The starting design was a 65-residue minibinder with two helices lying against a surface formed mostly by the strands of its target, a single-stranded DNA-binding protein from Caulobacterales. Every structure here, like every gain, loss or tie in binding, was computed rather than measured.

Target sequence: MLNKVQLIGFTGAEPEIRTIASGQKVATLRVATSRYTKKGGERKDYTTWHQVEIWNQGTVNWLASKPLAKGAKVFVEGEIRHDRHTDKTGQERSLSKVMVATPQHELKSLDRPDANPEPDEG

Starting binder: GSERELEFLLERRRFLRIMRAEVREMRAEARRTGDPFDRREWENARAFYLGFRDMLRERIRAYLQ

Folding the sequences together gives this model.
């Protein structure tokens, strides 16, 4: 089975990092991507705002030590997850997230390639 | 040097314009539907856009000093 998402886009804010009860750190980040179409010679752009959630501790530690600036260009490799929540009207809603959780997943800066974490060499 | 910073700024300026157009369309859709989900999506996209815009304005000012 395969669940893989790859994004290249821009951040809107610095990553938010929180510590959960286990002592692990979790980072969150929003990434915007766009594509365009041409229809009858007219360009139309489509923007998607992605919620990225980072559980990979090496990646979170890297973000804590070398935070990404607002508007950084990033590459993300992770998997999609759909979480449910109940809104204020009592309706069930879905929130899609890109998860960076396993050692095979990745978040890196495309603005400063020499500052990225070292690859895991095995 | 300053040429790499200019490319950085120009790429992001182009993207800012794209986001602005998208946020405006999302506002219109939220008004058309009246759906609280569409309103929240628009507000989140707008907040992202404004933060990105403010960052870019600051970088441009520093570049031109």
């Amino acid at each position: 089975m395969l669940n893989k998402v790859q994004l290249i886009g821009f951040t809107g804010a610095e990553p938010e990092i929180r510590t959960i009860a286990s002592g692990q750190k979790v980072a969150t980040l929003r990434v915007a991507t766009s594509r365009y179409t041409k229809k009858g010679g007219e360009r139309k752009d489509y923007t998607t705002w992605h919620q990225v959630e980072i559980w990979n501790q090496g990646t979170v530690n890297w973000l804590a030590s070398k935070p990404l600036a607002k508007g950084a260009k990033v590459f993300v490799e992770g998997e999609i997850r759909h979480d449910r929540h109940t809104d204020k009207t009592g309706q069930e809603r879905s929130l899609s997230k890109v998860m960076v959780a396993t050692p095979q997943h990745e978040l890196k800066s495309l603005d400063r390639p020499d500052a990225n974490p070292e690859p895991d060499e095995g | 040097g300053s040429e790499r910073e200019l490319e950085f700024l120009l790429e992001r300026r182009r993207f800012l314009r794209i986001m602005r157009a998208e946020v405006r369309e999302m506002r219109a859709e939220a008004r058309r539907t009246g759906d609280p989900f569409d309103r929240r999506e628009w507000e989140n996209a707008r907040a992202f856009y404004l933060g990105f815009r403010d960052m870019l304005r600051e970088r441009i000012r520093a570049y031109l000093q």

On the binder's first helix, Arg4, Phe8 and Arg12 gathered around target Asp111, Glu11 paired with target Lys73, and Phe15 lay against target Phe10 and Ala32. Binder Ile18, Glu22 and Glu25 followed the target strand from Lys44 to Thr47. Target Trp49 sat among binder Met19, Val23 and Met26 from the first helix and Ala45 and Phe48 from the second. Binder Asp35 and Phe37 met target Arg93, while Phe52 and Met55 reached the target loop at Lys70 and Gly71.

## Mutant 1: Phe48Met

With Phe48Met, predicted binding deteriorated sharply relative to the start. The phenylalanine, on the second helix, had rested against target Thr11, Gly12, Arg30, Ala32 and Trp49. The mutant could not be placed reliably on the target, so there were no new contacts to compare. Methionine is also hydrophobic, but a flexible chain was probably a poor substitute for a broad, rigid ring. The starting sequence remained the working design, the base for the next mutant.

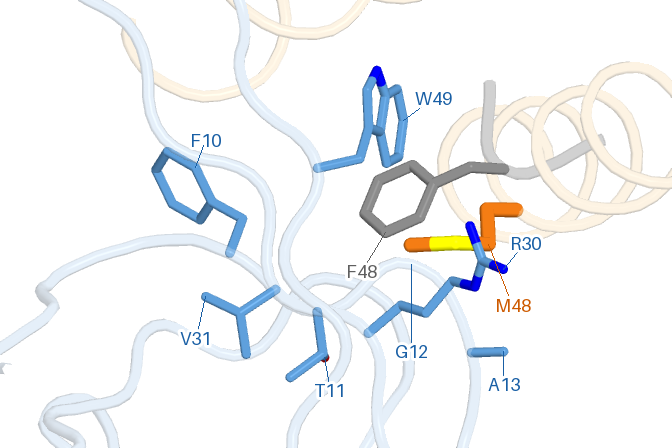
Phe48Met near target Gly12, Arg30 and Trp49, with the old side chain gray, the new one orange and target residues blue. Each close-up shows one of several predicted models, with close polar atoms joined by dashes; only those that persist from model to model count as bonds in the text.

## Mutant 2: Phe37Lys + Asn44Phe

Under Phe37Lys + Asn44Phe, modelled binding was essentially unaffected. On the second helix, Lys37 gave up the old ring's contact with target Arg93, while Phe44 settled against target Arg30 and Trp49, where asparagine had only grazed Arg30. Binder Arg40 now touched target Arg93, and binder Glu22 added a hydrogen bond to target Thr47. Gains and losses may have cancelled, or neither mattered much. The pair was not kept.

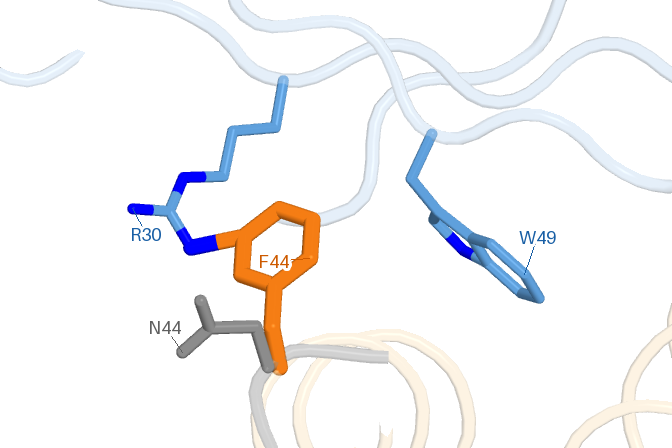
Asn44Phe beside target Arg30 and Trp49.

## Mutant 3: Phe15Tyr + Phe52Tyr

The binder bearing Phe15Tyr + Phe52Tyr was predicted to underperform the working design by a wide margin. The original rings converged on target Phe10 from separate helices, with Phe15 also touching target Ala32 and Phe52 touching target Gly71. No dependable arrangement emerged for the mutant. Burying a hydroxyl without a partner is costly and could explain this, though either tyrosine might have been responsible. Both phenylalanines stayed.

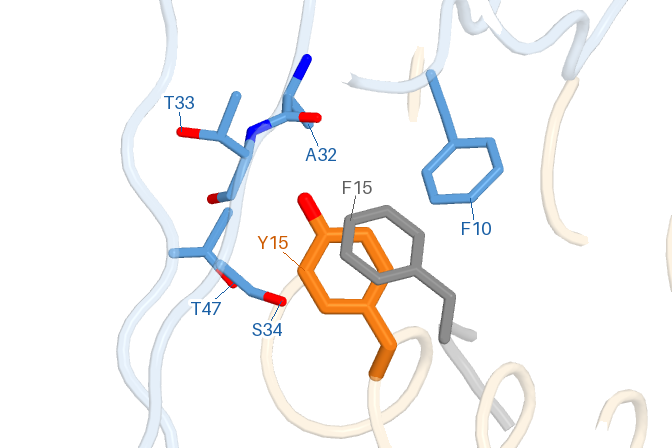
Phe15Tyr with target Phe10, Ala32, Thr33, Ser34 and Thr47.

## Mutant 4: Ala28Glu

With Ala28Glu, computed binding stayed about level with the working design. Neither side chain at this first-helix position made lasting contact with the target, so the added charge presumably just faced solvent. Alanine was retained.

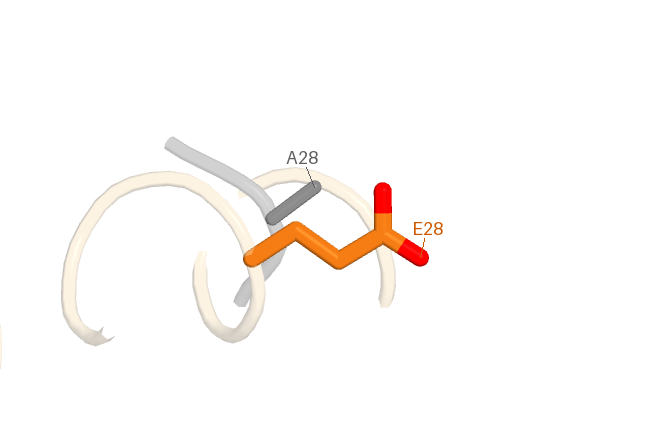
Ala28Glu, with no target residue near enough to draw.

## Mutant 5: Glu22Ser

Under Glu22Ser, predicted binding was better. The glutamate had stretched from the first helix along target Tyr46 and Thr47, hydrogen bonding to the Thr47 backbone. Serine sat against target Trp49 instead, and binder Phe15 gained contact with target Thr33. A small, neutral side chain may have let the helix settle more snugly while avoiding the cost of stripping water from a carboxylate. This became the working design.

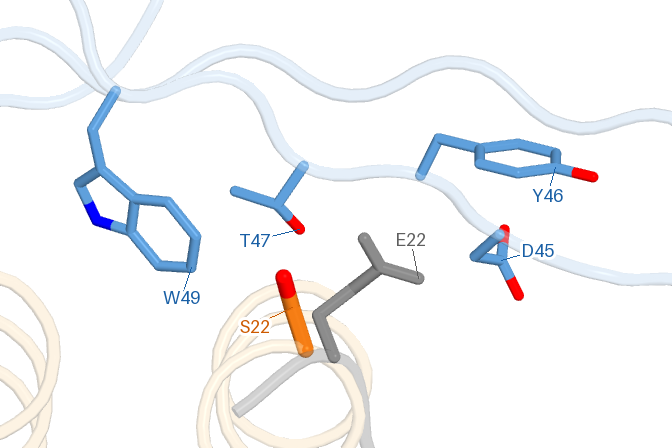
Glu22Ser alongside target Asp45, Tyr46, Thr47 and Trp49.

## Mutant 6: Phe8Glu

The binder bearing Phe8Glu outperformed the working design in the predictions. Early in the first helix, a ring resting on target Asp111 became a negative charge near that same aspartate, which would ordinarily be unfavorable. Elsewhere, binder Phe15 reached target Ser34 and binder Ser22 hydrogen bonded to target Thr47, while binder Asn44 lost its touch on target Arg30. The local contact did not explain the gain, though a small shift in seating might have. Glu8 was carried forward with Ser22.

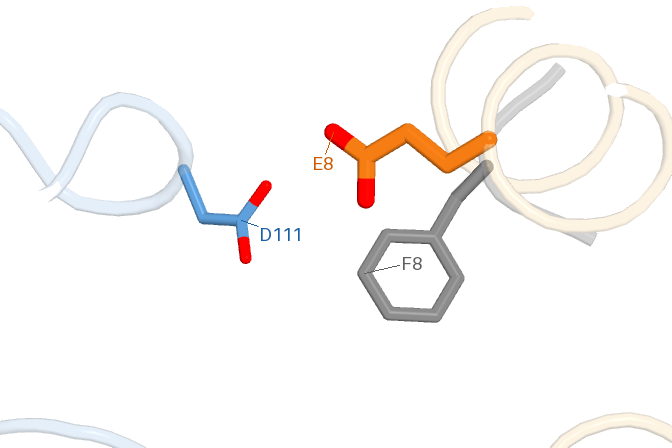
Phe8Glu next to target Asp111.

## Mutant 7: Phe48Thr

With Phe48Thr, expected binding fell far below that of the working design. Threonine held on to target Trp49 but lost Thr11, Gly12, Arg30 and Ala32, and binder Ser22 switched a hydrogen bond from target Thr47 to Trp49. The short side chain probably left much of the patch uncovered, and its branching near the backbone also suits helices poorly. It was discarded.

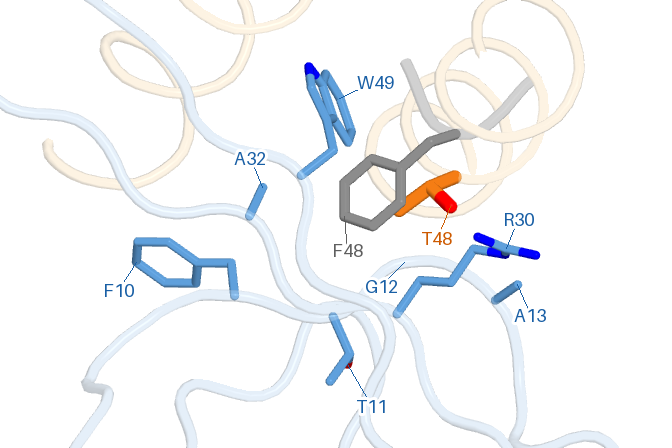
Phe48Thr facing target Thr11, Gly12, Arg30, Ala32 and Trp49.

## Mutant 8: Glu25Met

Under Glu25Met, predicted binding hardly changed. The first-helix glutamate had formed a salt bridge with target Lys44, whereas methionine found no stable partner. Exposed ion pairs often contribute little because water solvates both charges well, and that may have applied here. Glu25 stayed.

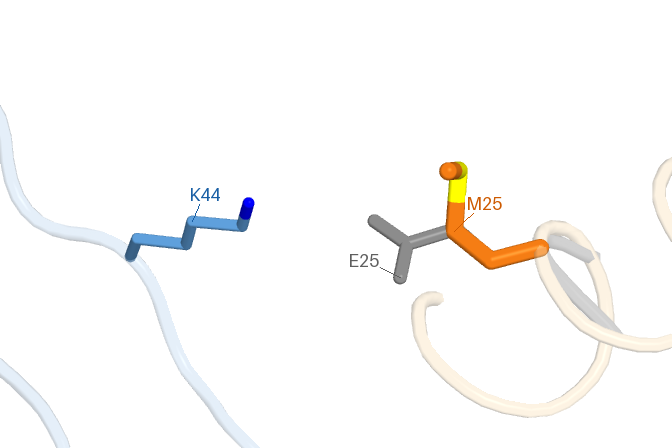
Glu25Met near target Lys44.

## Mutant 9: Ile18Met + Phe48Ile

The binder bearing Ile18Met + Phe48Ile was computed to do far worse than the working design. Met18 kept the contact with target Asp45 and added Ser34. Ile48 still reached target Gly12, Arg30 and Trp49, but not Thr11 or Ala32. Among other shifts, binder Arg12 lost its hydrogen bond to the backbone of target Gly71, and binder Glu41 gained a salt bridge with target Arg30. The earlier single replacements at 48 made the missing ring the likelier cause, although Met18 was not tested alone. Neither was kept.

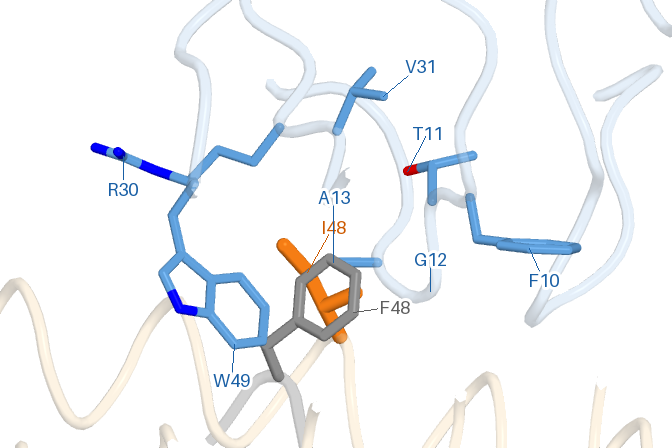
Phe48Ile among target Thr11, Gly12, Arg30 and Trp49.

## Mutant 10: Ala45Met

With Ala45Met, modelled binding deteriorated relative to the working design. Alanine on the second helix had sat against target Trp49, and methionine kept that contact while extending to target Arg30. The extra contact offered no explanation for the loss, but a long side chain may have crowded a space suited to a methyl group. Ala45 remained.

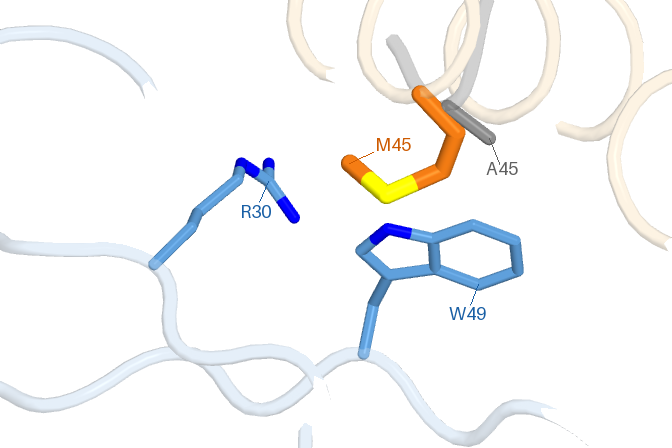
Ala45Met beside target Arg30 and Trp49.

## Mutant 11: Ile18Lys

Under Ile18Lys, binding was predicted to be much the same. Like isoleucine, lysine lay against target Asp45, and it added a salt bridge there, but it also brought its charge close to target Arg43. Attraction and repulsion plausibly offset each other on this mixed-charge strand. The working design kept Ile18.

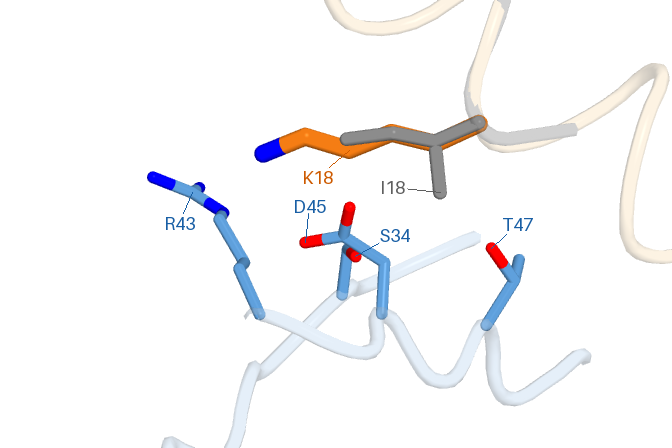
Ile18Lys with target Ser34, Arg43, Asp45 and Thr47.

## Mutant 12: Ile18Asn + Phe48Tyr

The binder bearing Ile18Asn + Phe48Tyr fell far short of the working design in predicted binding. Asn18 stayed against target Asp45 and added hydrogen bonds with Ser34 and Thr47. Tyr48 preserved the phenylalanine's contacts and hydrogen bonded to the backbone of target Phe10, Thr11 and Gly12. The contacts alone did not account for the drop. The new bonds may not have repaid the cost of pulling polar groups out of water, but the two replacements could not be judged separately. Both were dropped.

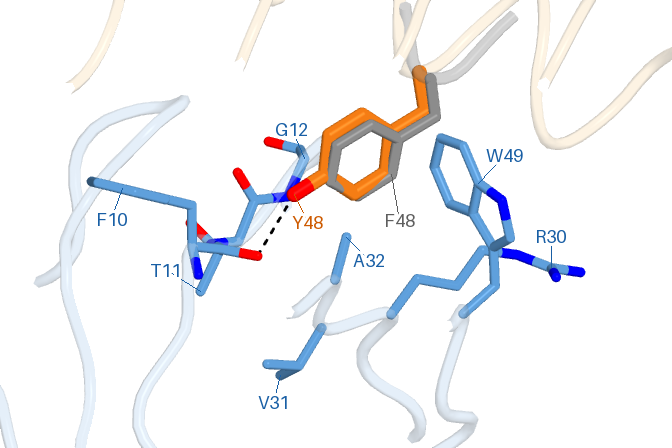
Phe48Tyr near target Phe10, Thr11, Gly12, Arg30 and Trp49.

## Mutant 13: Phe37Ala + Arg40Glu

With Phe37Ala + Arg40Glu, computed binding improved on the working design. Phe37, near the start of the second helix, by now only brushed target Arg93, and alanine did likewise. Neither residue at 40 engaged the target consistently, though binder Asn44 gained a backbone hydrogen bond with target Arg30. The direct contacts explained little. Shedding an underused ring or reducing positive charge near target arginines might have helped, and the pair entered the working design together.

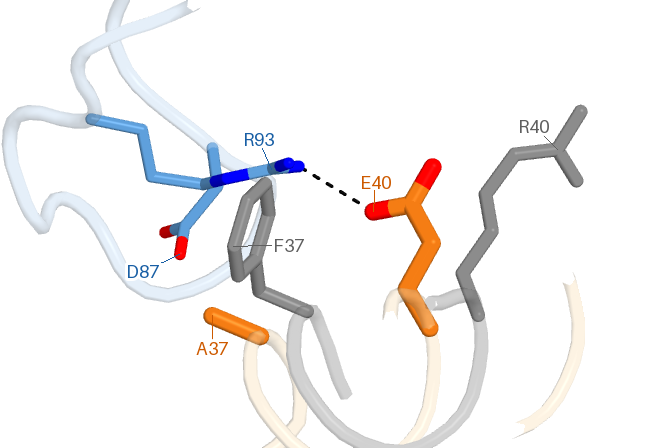
Phe37Ala + Arg40Glu with target Asp87 and Arg93.

## Mutant 14: Arg4His

Under Arg4His, expected binding was largely unaffected. Arginine near the binder's N-terminus had hydrogen bonded to the backbone of target Asp111, while the shorter histidine made no persistent contact. The bond between binder Asn44 and target Arg30 also disappeared, suggesting that neither bond contributed much. Arg4 was retained.

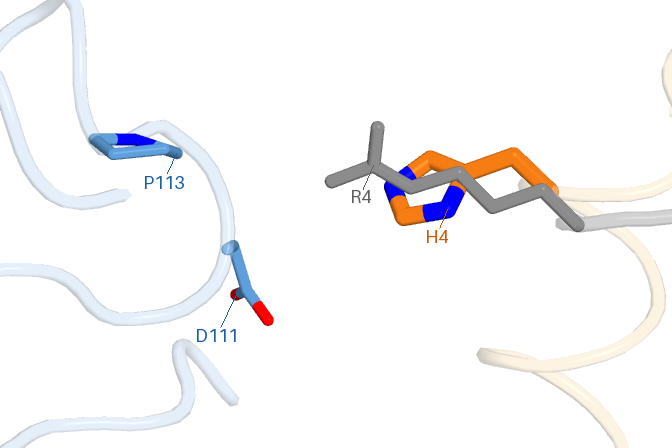
Arg4His near target Asp111 and Pro113.

## Mutant 15: Glu11Thr + Met19Val

The binder bearing Glu11Thr + Met19Val greatly underperformed the working design in the predictions. Thr11 lost the salt bridge to target Lys73 and only skimmed Phe10, while Val19 still touched target Trp49. Binder Phe15 withdrew from target Thr33 and Ser34, and binder Arg4 from target Asp111, as the second helix gained contacts with target Phe10 and Gly71. The lost ion pair, the shorter reach at 19 or two beta-branched residues in one helix could each have contributed. Neither replacement was adopted.

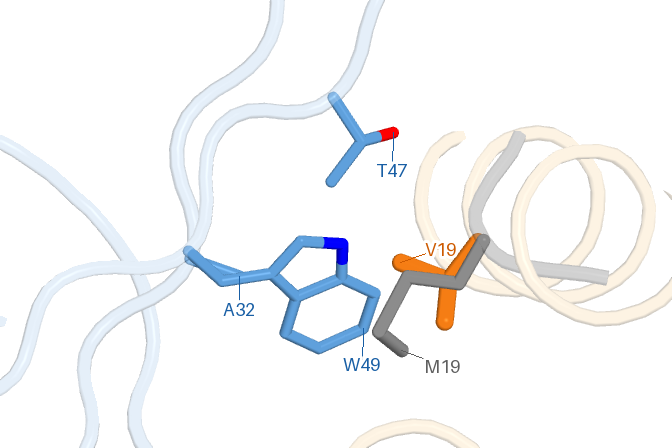
Met19Val beside target Ala32, Thr47 and Trp49.

## Mutant 16: Glu25Asp

With Glu25Asp, predicted binding remained about that of the working design. Aspartate kept the charge but lost the salt bridge to target Lys44, presumably for lack of reach, and binder Glu11 added contact with target Lys73. As with methionine at 25, the bridge appeared dispensable. The working design was left unchanged.

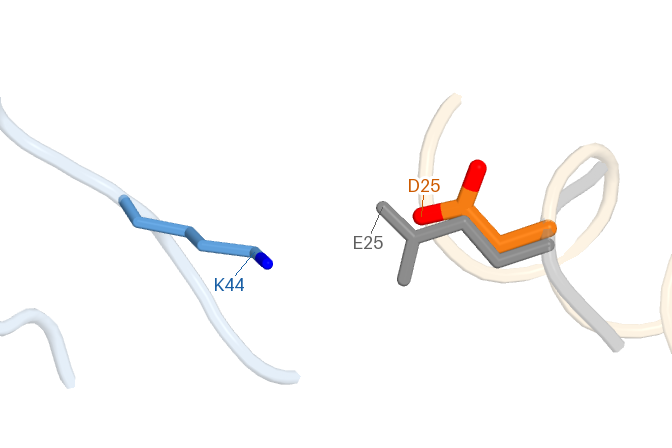
Glu25Asp near target Lys44.

## The resulting design

The best design carried Phe8Glu + Glu22Ser + Phe37Ala + Arg40Glu. It was predicted to bind far better than the start, with a confidently modelled interface.

Final binder: GSERELEELLERRRFLRIMRASVREMRAEARRTGDPADREEWENARAFYLGFRDMLRERIRAYLQ

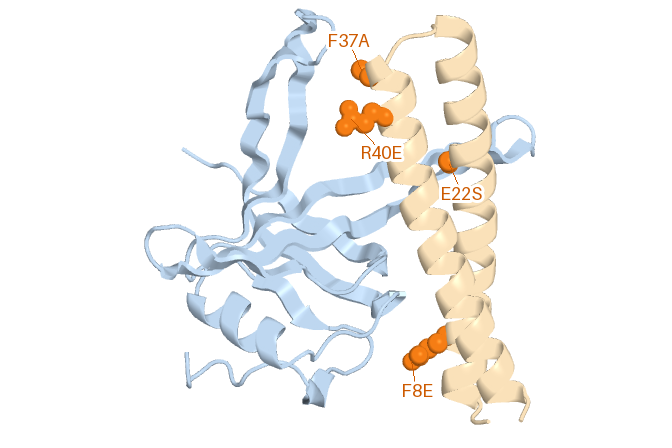
The whole final complex, with the target pale blue, the binder pale orange and side chains that differ from the start as orange spheres.

## What the predictions favored

The predictions favored a hydrophobic core spanning target Phe10, Ala32 and Trp49. The clearest preference was phenylalanine at binder position 48: methionine and threonine each caused large predicted losses, as did pairs containing isoleucine or tyrosine. Binder Phe15 with Phe52, and Glu11 with Met19, were also best left alone, although that evidence came only from paired replacements.

Beside target Trp49, small side chains were favored, with serine over glutamate at binder position 22 and alanine over methionine at 45. At the binder's edges, the predictions preferred Glu8 and the combination of Ala37 with Glu40, for reasons the contacts left unclear. Binder positions 4, 25 and 28 tolerated what was tried, and 18 tolerated lysine. On this evidence, the things to avoid were shrinking or hydroxylating the core rings, adding bulk at 45, and assuming that extra hydrogen bonds or salt bridges meant stronger predicted binding.